# Reshaping a minibinder for a BioF2-like acetyltransferase domain

The target is a BioF2-like acetyltransferase domain-containing protein from Rhodospirillales.

Target sequence: MSLRLEWDGLDRTQWEALFAAAGRTPLVQSWAYGEIKAAEGWMVRRGAVLAAGRVVALVQALERRPGGLLRLVRINRGPVMLEPGAERQREVLALLARLGCWWRGSVLLMAPELGAGDAPALLAGLSLRRRPAPEWQSAWLDLSLDADTLRRSLKGKWRNMLVGAEKAGLTVTARSDGPALDWILERYAELMKEKSFTGMPVDSVRRLAAAANAGDMVVLRAMAGDESVGGVLLVRHGVSATYLVGWNGEDGRRLKANNLLLWSALGELAARGCRWFDLGGIDDQLTPGIASFKRGMGGEHYRLAGEFWRI

Starting minibinder: RRRRDDDDDDDDDDEEFFLSMVVLVAQFVGDTIEDDDFNGNGRLKDEEKKKRYREDVEDIVQIIKEKFKKRRR

Backbone model:
């Protein structure tokens, strides 16, 4: 069955309905994410892959055309597949790989939404050359599981810390308003300065909030009396959500506020209609403490194939 | 002698095109580093970013060199 790639034929409502129907979806393929990249000067193209008039995949691509000489195309964690099956996925990947074409002056950088174990079979013969970067890893939690099942899936040490945090007299609030967002982003900016790392620009997160649907930015805040001791920022995208930002003060670390916050996040996201929760990245090399903490939550760990050039 | 001059002109055009592509692709690589941070843990350190940038540029330069060899055939 031949496939056809149709650019920019879906409006936002149509895109988001299909995006949600795909289930597990990455934040960077969401419409709202594309809007922040457009504000940063990227040309955003939103494609539907059709089989006999039926949309079988979505892809959001970022393009630059410097000086009109080249077409530079980035696909980050696409395509979003709407139909299961390796054969369909291979056909879609083959179609997208053609966006890199030397004699047309087109260069493709694609990080396919494809597990590392499937990549040898599905990328074979597509003339893709791997970018020298670590493979993305994270974990998905299934929010359709009941609370007792999710709790038993936590690793024992992680669950013990959660029990301790629950006894510490902390209160947790969940808000989606501007002041809540301001609060967590100010803490995140201070954390980046204090720990000397460069993460997501605060302005980019604010642009994401402005482009997102109402209620998609969810801030949980842990209080010990009147003192804020920890917080997390969650982002809803389709029926998935991502743990985007975490902050933990000195008292929050002692009281295990992060365990309580992320446990509370599972309940809050489920109540808001999310099915899937991505822990937002696991990097055992660069951030081993964060990685160990996230692995303690269980879930389905995944490793993607990496990023690939095609010219 | 005439053949030599023609070969020199062709080599200069190819070299200029090659350098233009390297510059434009290096700018593209730099632009993607911020995107990678947003998609990641948000904790990528500056030294690792510089290493990734260098490795990406070196890799793509090699790919472009290979394409120029084939094109001249």
């Amino acid at each position: 069955m031949s496939l056809r790639l149709e650019w920019d034929g879906l409006d936002r409502t149509q895109w988001e309905a299909l995006f949600a129907a795909a289930g597990r979806t990455p934040l960077v393929q969401s419409w709202a994410y594309g809007e922040i990249k457009a504000a940063e000067g990227w040309m955003v193209r939103r494609g539907a892959v059709l089989a006999a008039g039926r949309v079988v995949a979505l892809v959001q691509a970022l393009e630059r055309r410097p000086g009109g000489l080249l077409r530079l195309v980035r696909i980050n964690r696409g395509p979003v597949m709407l139909e299961p099956g390796a054969e369909r996925q291979r056909e879609v990947l083959a179609l997208l790989a053609r966006l890199g074409c030397w004699w047309r002056g087109s260069v493709l950088l694609m990080a396919p939404e494809l597990g590392a174990g499937d990549a040898p079979a599905l990328l074979a013969g597509l003339s893709l050359r791997r970018r020298p970067a670590p493979e993305w890893q994270s974990a998905w939690l299934d929010l359709s599981l009941d609370a007792d099942t999710l709790r038993r899936s936590l690793k024992g040490k992680w669950r013990n810390m959660l029990v301790g945090a629950e006894k510490a007299g902390l209160t947790v609030t969940a808000r989606s308003d501007g002041p809540a967002l301001d609060w967590i982003l100010e803490r995140y900016a201070e954390l980046m300065k204090e720990k000397s790392f460069t993460g997501m620009p605060v302005d980019s997160v604010r642009r994401l909030a402005a482009a997102a649907n109402a209620g998609d930015m969810v801030v949980l805040r842990a209080m010990a009396g009147d003192e804020s001791v920890g917080g997390v920022l969650l982002v809803r995208h389709g029926v998935s959500a991502t743990y985007l930002v975490g902050w933990n003060g000195e008292d929050g670390r002692r009281l295990k506020a992060n365990n309580l916050l992320l446990w509370s996040a599972l309940g809050e996201l489920a109540a808001r209609g999310c099915r899937w929760f991505d822990l937002g990245g696991i990097d055992d090399q660069l951030t081993p403490g964060i990685a160990s903490f996230k692995r303690g939550m269980g879930g389905e760990h995944y490793r993607l194939a990496g990023e690939f050039w095609r010219i | 002698r005439r053949r030599r001059d023609d070969d020199d002109d062709d080599d200069d055009d190819d070299e200029e095109f090659f350098l233009s592509m390297v510059v434009l692709v290096a700018q593209f690589v730099g632009d993607t580093i911020e995107d990678d941070d947003f998609n990641g843990n948000g904790r990528l350190k500056d030294e690792e970013k510089k290493k990734r940038y260098r490795e990406d540029v070196e890799d793509i330069v090699q790919i472009i060199k290979e394409k120029f060899k084939k094109r001249r055939r």

Every structure and change in binding described here comes from a computer model, and none has been seen in an experiment.

## The second helix and the connecting loop

The first mutant puts tyrosine in place of the binder's Glu55 and valine in place of Ile64. In the starting design, our initial template, these second-helix residues rest against the target's Pro132 and Trp102, respectively. Predicted affinity is far lower, and the template stays. The model cannot settle on a bound arrangement, so there are no new contacts to read. Extra bulk beside the proline or a shorter reach toward the tryptophan could be responsible.

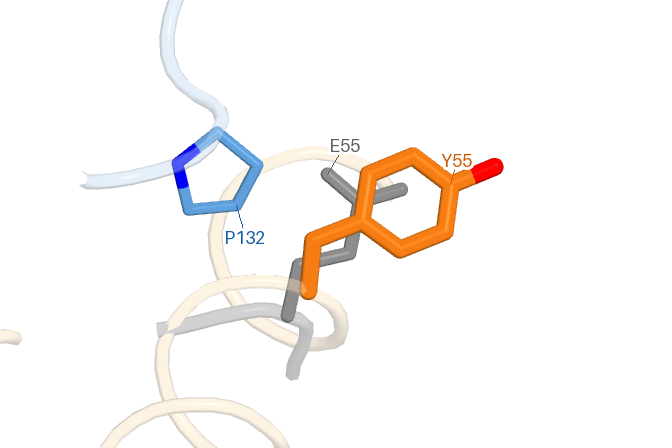
Tyrosine in place of Glu55 near the target's Pro132, with the old side chain gray, the new one orange and target residues blue. These views use one predicted model apiece and draw its polar contacts as dashes; some don't hold up in repeat predictions, and the text doesn't count them.

In the loop between the helices, phenylalanine goes in place of Gly40 and histidine in place of Leu44. The glycine only grazes the target's Trp136 and Gly280, and the leucine its Thr198 and Leu286. The pair is predicted to be neutral and is not kept. Phe40 settles among the target's Leu27, Trp136, Thr242, Leu244 and Gly280, while His44 stays marginal. The new packing brings no net gain, perhaps because the loop gives up glycine's conformational freedom.

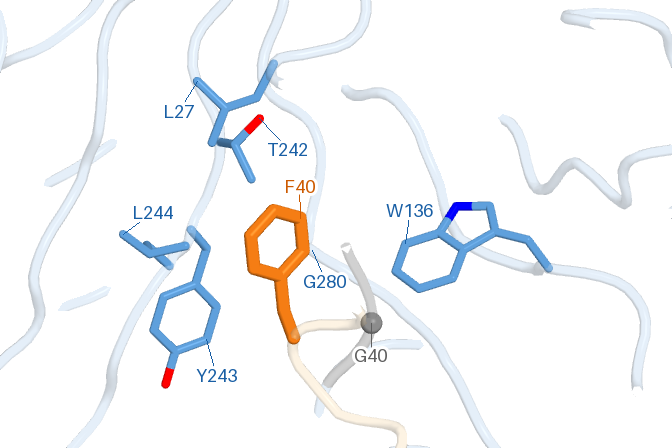
Phenylalanine in place of Gly40, with the target's Leu27, Trp136, Thr242, Tyr243, Leu244 and Gly280.

## Along both helices

On the first helix, threonine comes in place of Phe17, which brushes the target's Trp102, and phenylalanine in place of Ile33, which brushes its Arg131. The prediction is about level with the template, which is retained. Thr17 has no lasting partner, and the binder shifts, with Phe33 lying against target residues that include Arg74, Asn76, Leu109 and Glu307. The second helix meanwhile loses packing with the target's Arg131, Pro132 and Ile311, so gains and losses may cancel.

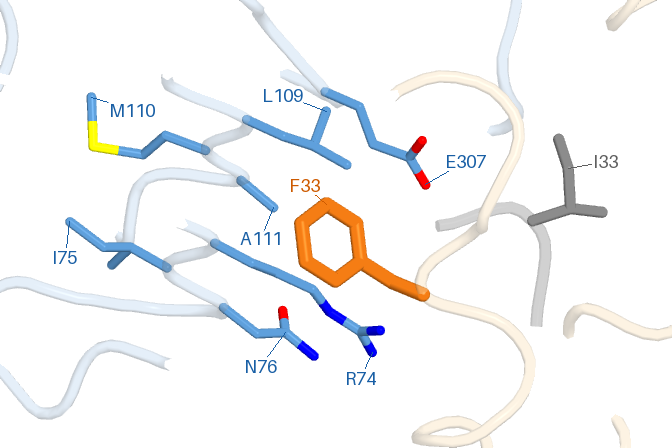
Phenylalanine in place of Ile33, with the old binder overlaid on the new pose, near the target's Arg74, Asn76, Leu109 and Glu307.

Lysine in place of Gln62 alters a second-helix residue that only just reaches the target's Arg129. This mutant comes out ahead in the prediction and becomes the template. Lys62 makes no persistent target contact, though the binder's Leu44 now nestles against the target's Leu286. The substitution alone earns the credit, but the contacts do not explain why.

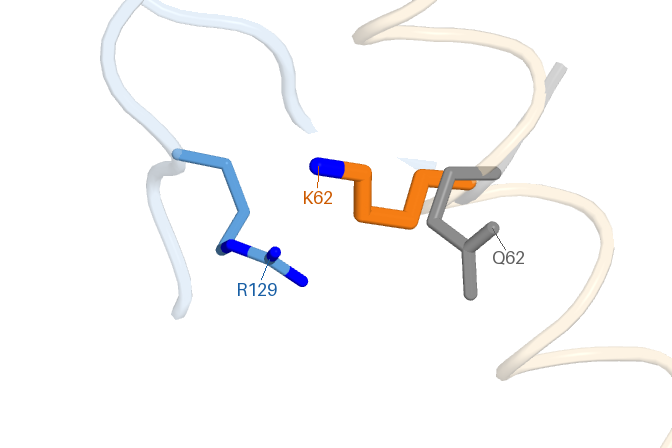
Lysine in place of Gln62, near the target's Arg129.

## Around the loop and near the target's C-terminus

Phenylalanine in place of Leu44 is paired with glutamate in place of Lys67. Besides touching the target's Leu286, Leu44 shares a backbone hydrogen bond with its Thr198. Lys67 lies against the target's Trp102 and Ile311 and hydrogen-bonds to the backbone of Ile311, the end of that chain. The combination is predicted to be severely deleterious and is dropped. No reliable complex emerges. Glutamate cannot donate lysine's hydrogen bond and may be repelled by the terminal carboxylate, although crowding by Phe44 is also possible.

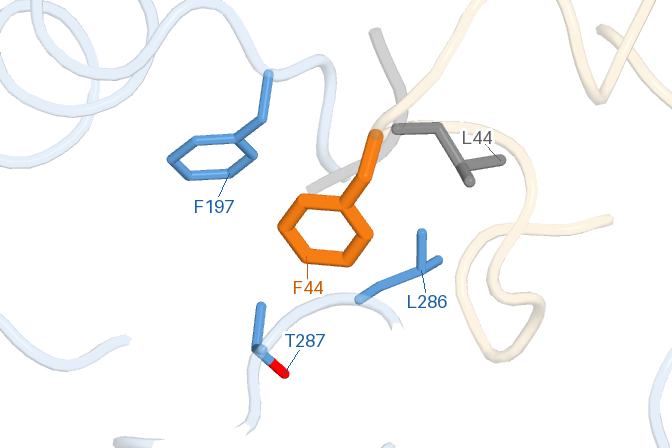
Phenylalanine in place of Leu44, with the target's Phe197, Leu286 and Thr287.

Another mutant has arginine in place of Phe38 and lysine in place of Arg43. Phe38, at the end of the first helix, contacts the target's Tyr33, Ile36, Met200, Ser204 and Leu208, while Arg43 leans on its Phe197 and Thr287. The mutant scores above the template in the prediction, and both substitutions carry forward. Arg38 forms a salt bridge with the target's Glu40, Lys43 moves to its Thr198, and the binder's Asn39 gains a hydrogen bond to its Tyr33. Charge pairing may suit this spot better than a ring does, though neither substitution is tested alone.

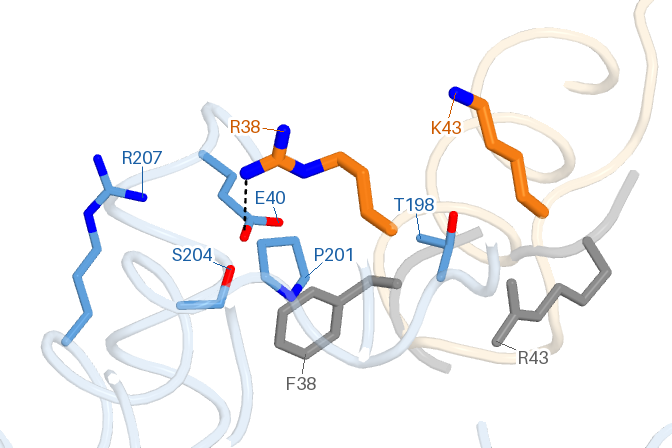
Arginine in place of Phe38 and lysine in place of Arg43, with the old binder overlaid on the new pose, beside the target's Glu40, Thr198, Pro201, Ser204 and Arg207.

Next come glutamate in place of Asp35, glycine in place of Asn41 and histidine in place of Lys67. Asp35 forms salt bridges with the target's Lys37 and Arg74 and touches its Trp42, close to the like-charged Glu40. Asn41 skims the target's Trp136 and Leu286, and Lys67 still holds its C-terminus. This mutant falls far behind in the prediction and is set aside. Glu35 keeps only the Arg74 bridge, Gly41 makes glancing contacts, and the binder's Arg38 loses its bridge to the target's Glu40. Since His67 preserves lysine's contacts, the disturbed charge network is a plausible cause, though the loss of charge at position 67 may matter too.

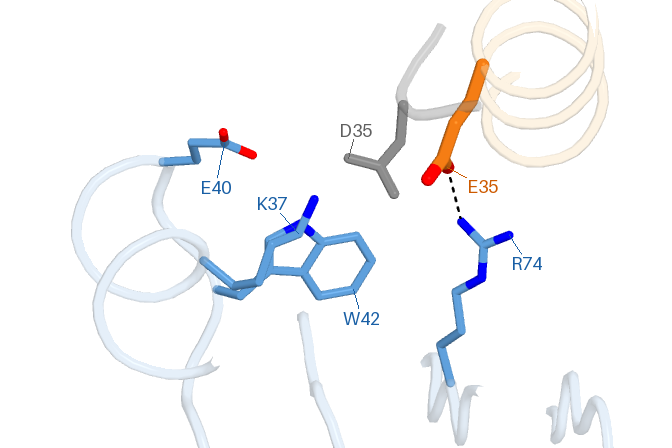
Glutamate in place of Asp35, among the target's Lys37, Glu40, Trp42 and Arg74.

The following mutant carries phenylalanine in place of Arg1, alanine in place of Leu24 and histidine in place of Lys43. Arg1 has no regular target partner, Leu24 rests on the target's Pro66 and Leu70, and Lys43 on its Thr198. Predicted affinity is higher, making this the new template. Phe1 remains free, Ala24 keeps the Pro66 contact, and His43 sits against the target's Phe197 and Thr287. The binder's Phe17 now reaches the target's Leu70. A compact ring beside Phe197 may help, as may the room freed at position 24.

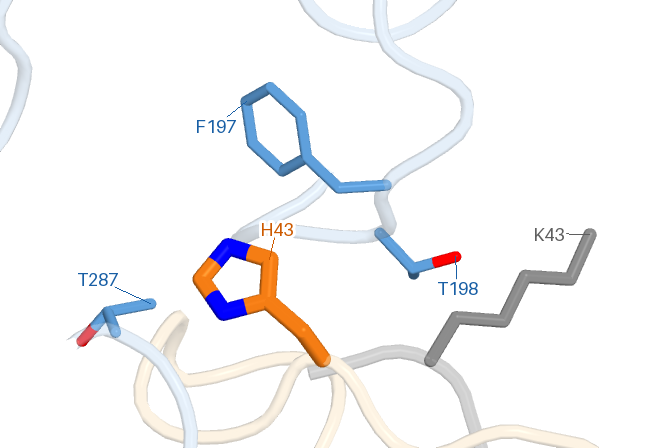
Histidine in place of Lys43, with the target's Phe197, Thr198 and Thr287.

## The central face of the first helix

Methionine in place of Arg4, asparagine in place of Met21 and alanine in place of Asp31 arrive together. Arg4 has no stable contact, Met21 touches the target's Trp102, and Asp31 lies against its Trp42 while forming a salt bridge with its Arg64. The set is predicted to be harmful, so the template stands. None of the new residues engages the target consistently, and the binder shifts, bringing its Phe18 and Val22 onto Trp102. That rearrangement apparently cannot make up for the lost packing and salt bridge.

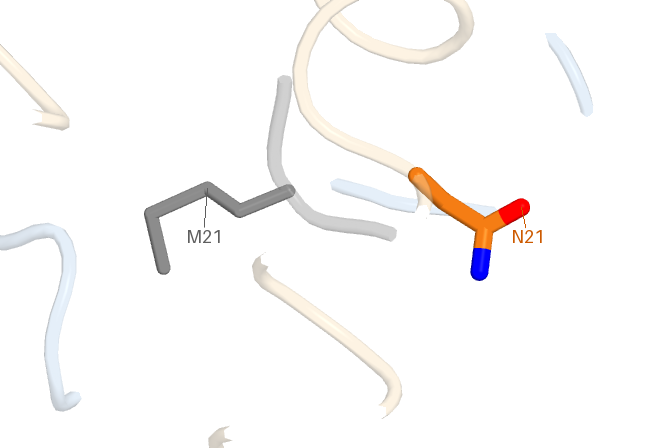
Asparagine in place of Met21, with the old binder overlaid on the new pose and no target residue close enough to draw.

Aspartate in place of Ser20 is combined with arginine in place of Ala24 and serine in place of Asp56. Ser20 is at the fringe of the target's Leu70, and Ala24 meets its Pro66. On the second helix, Asp56 contacts the target's Pro132 and forms a salt bridge with its Arg131. The mutant scores far below the template in the prediction and is discarded. Asp20 finds no partner, Arg24 reaches Pro66 and Leu70, and Ser56 trades the salt bridge for a hydrogen bond. Weaker charge pairing is one likely cost, and Arg24 may also fit poorly near the target's Arg64.

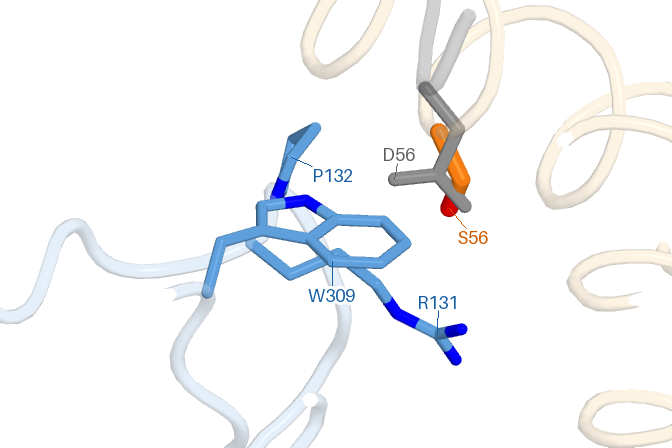
Serine in place of Asp56, with the target's Arg131, Pro132 and Trp309.

Asparagine in place of Phe28 changes a side chain surrounded by the target's Trp42, Arg64, Leu72, Arg74, Leu109 and Trp309. Predicted affinity is much lower, and phenylalanine stays. The model no longer places the binder with any certainty. With nothing else changed, this is direct evidence that the position matters: a small polar amide probably cannot fill a pocket lined by rings, leucines and arginine stems.

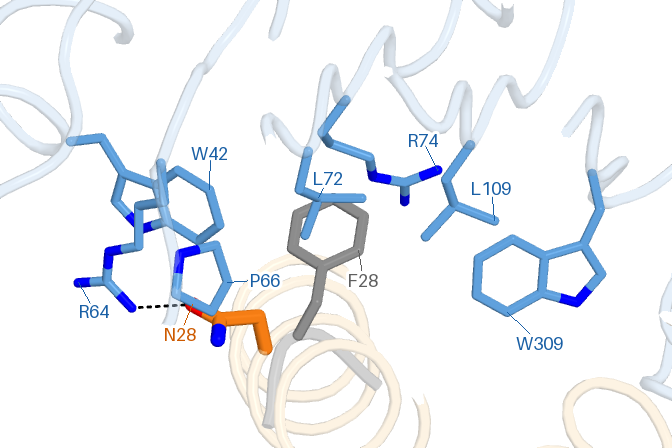
Asparagine in place of Phe28, amid the target's Trp42, Arg64, Pro66, Leu72, Arg74, Leu109 and Trp309.

## Around the target's arginines and Trp309

Here tyrosine goes in place of both Ile33 and Asp35, and tryptophan in place of Asp56. Ile33 scarcely meets the target's Arg131, while Asp35 pairs with its Lys37 and Arg74, and Asp56 with Arg131. The mutant comes out far behind in the prediction and is not adopted. In a shifted pose, Tyr33 has no steady partner. Tyr35 lies along the target's Lys37 and Arg74 and hydrogen-bonds to its Asn76, and Trp56 contacts its Leu109, Arg131 and Trp309. Aromatic packing seems a poor exchange for salt bridges on this positively charged surface.

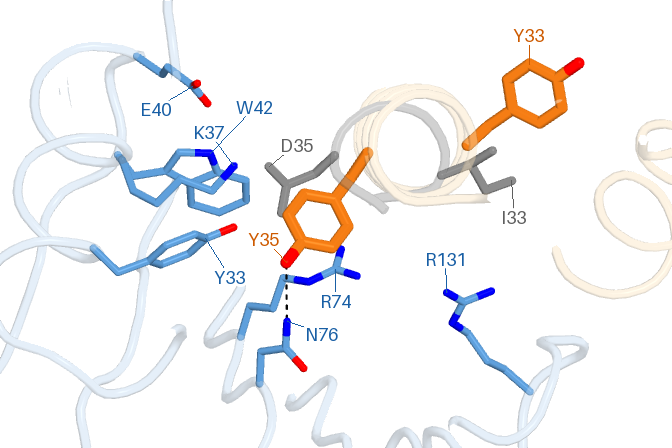
Tyrosines in place of Asp35 and Ile33, near the target's Tyr33, Lys37, Glu40, Trp42, Arg74, Asn76 and Arg131.

On the second helix, lysine goes in place of Glu55, now only lightly touching the target's Pro132, and valine in place of Ile60, which contacts its Trp309 and Ile311. The pair is predicted to be beneficial and joins the template. Lys55 has no firm contact, and Val60 retains only Trp309. The binder's Val25 gains the target's Val107, and its Asn39 hydrogen-bonds to the target's Lys37. The smaller valine may let the first helix seat better, but the contacts leave the cause unclear.

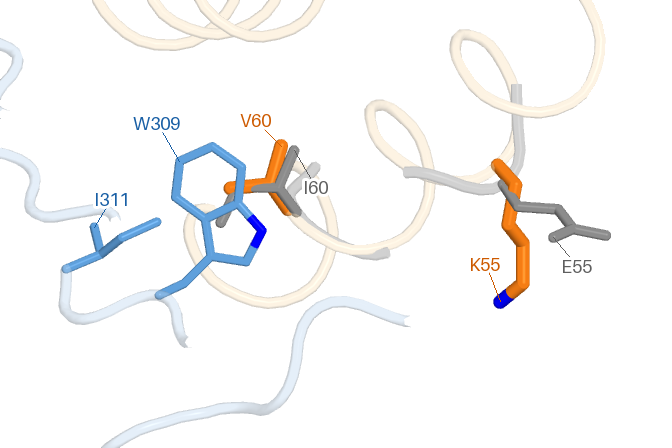
Valine in place of Ile60 and lysine in place of Glu55, shown with the target's Trp309 and Ile311.

Serine in place of Asp31 accompanies glutamine in place of Glu66. Asp31 touches the target's Trp42 and pairs with its Arg64, while Glu66 pairs with its Arg129. These substitutions are predicted to be very harmful and are left out. Ser31 hardly reaches its neighbors, and Gln66 has no dependable contact. The missing salt bridges are the likely reason, consistent with the earlier setback that included alanine at position 31.

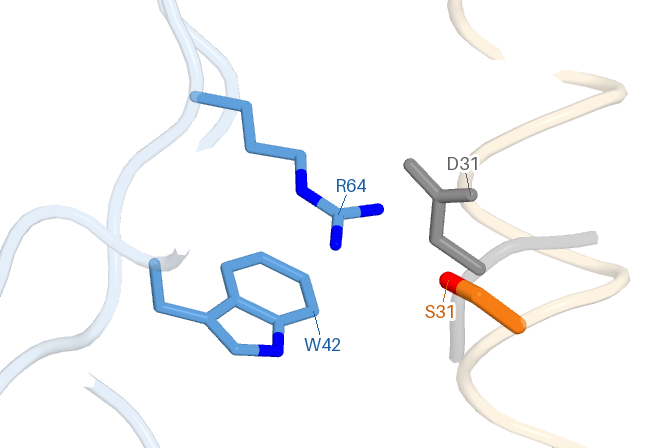
Serine in place of Asp31, beside the target's Trp42 and Arg64.

Valine in place of Thr32 comes with phenylalanine in place of Asp59. Thr32 lies against the target's Arg74 and Leu109, with a backbone hydrogen bond involving Arg74 and a hydrogen bond to the target's Arg131. Asp59 only skirts the target's Pro132. Predicted affinity is higher, and both are kept. Val32 preserves the packing without the hydrogen bonds, and Phe59 spreads across the target's Arg129 through Pro132 and its Trp309. The binder's Asp36 also gains a salt bridge with Arg131. Covering this patch with a ring plausibly helps, though valine may share the credit.

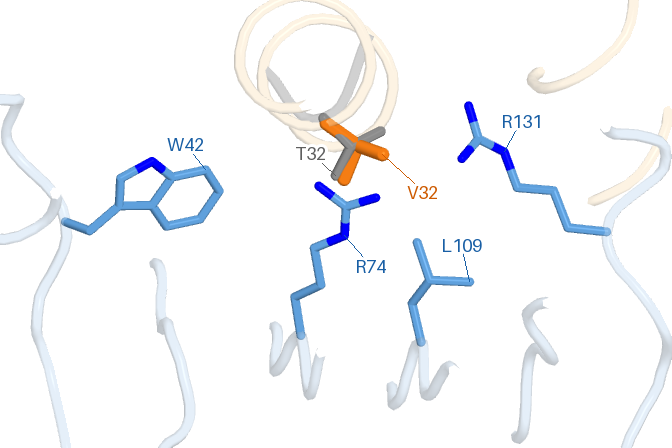
Valine in place of Thr32, with the target's Trp42, Arg74, Leu109 and Arg131.

## The complete interface

That mutant is the best overall, far ahead of the starting design in the prediction and with a confidently modelled interface.

Final minibinder: FRRRDDDDDDDDDDEEFFLSMVVAVAQFVGDVIEDDDRNGNGHLKDEEKKKRYRKDVEFVVKIIKEKFKKRRR

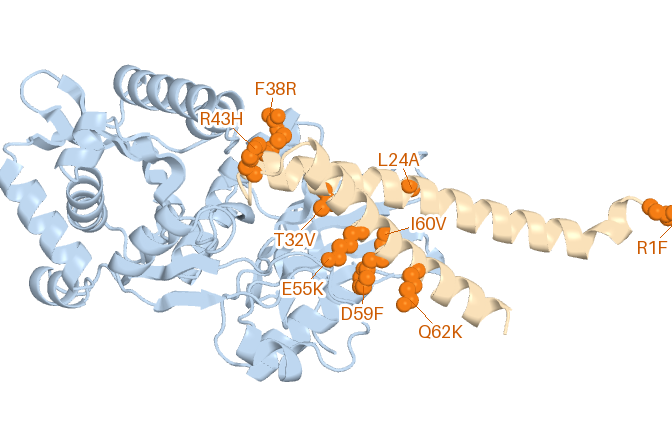
The whole final complex, with the target pale blue, the binder pale orange and side chains that differ from the start as orange spheres.

The predictions favor a nonpolar core built around the binder's Phe28, in the pocket between the target's Trp42, Leu72, Leu109 and Trp309. Val25, Val29, Val32, Phe59, Val60 and Ile63 extend that core. Farther along, the binder's Phe17, Met21 and Phe68 cover the target's Trp102, and Lys67 hydrogen-bonds to its C-terminal residue.

Around the core, the model favors acids facing the target's basic residues: Asp31 for Arg64, Asp35 for Lys37 and Arg74, Asp36 for Arg74 and Arg131, Asp56 for Arg131, and Glu66 for Arg129. The preference reverses at the binder's position 38, where arginine meets the target's Glu40 and Asp203. Histidine at 43 suits the target's Phe197, and lysine is favored at 62 for reasons the contacts do not reveal.

The clearest thing to avoid is a small polar residue at position 28. The predictions also argue against removing the paired acids, lengthening Asp35 or replacing Lys67, although those lessons come from combined substitutions. An added aromatic ring is no guarantee of progress: phenylalanine at 33 or 40 makes broad new contacts in mutants whose predicted affinity stays about the same.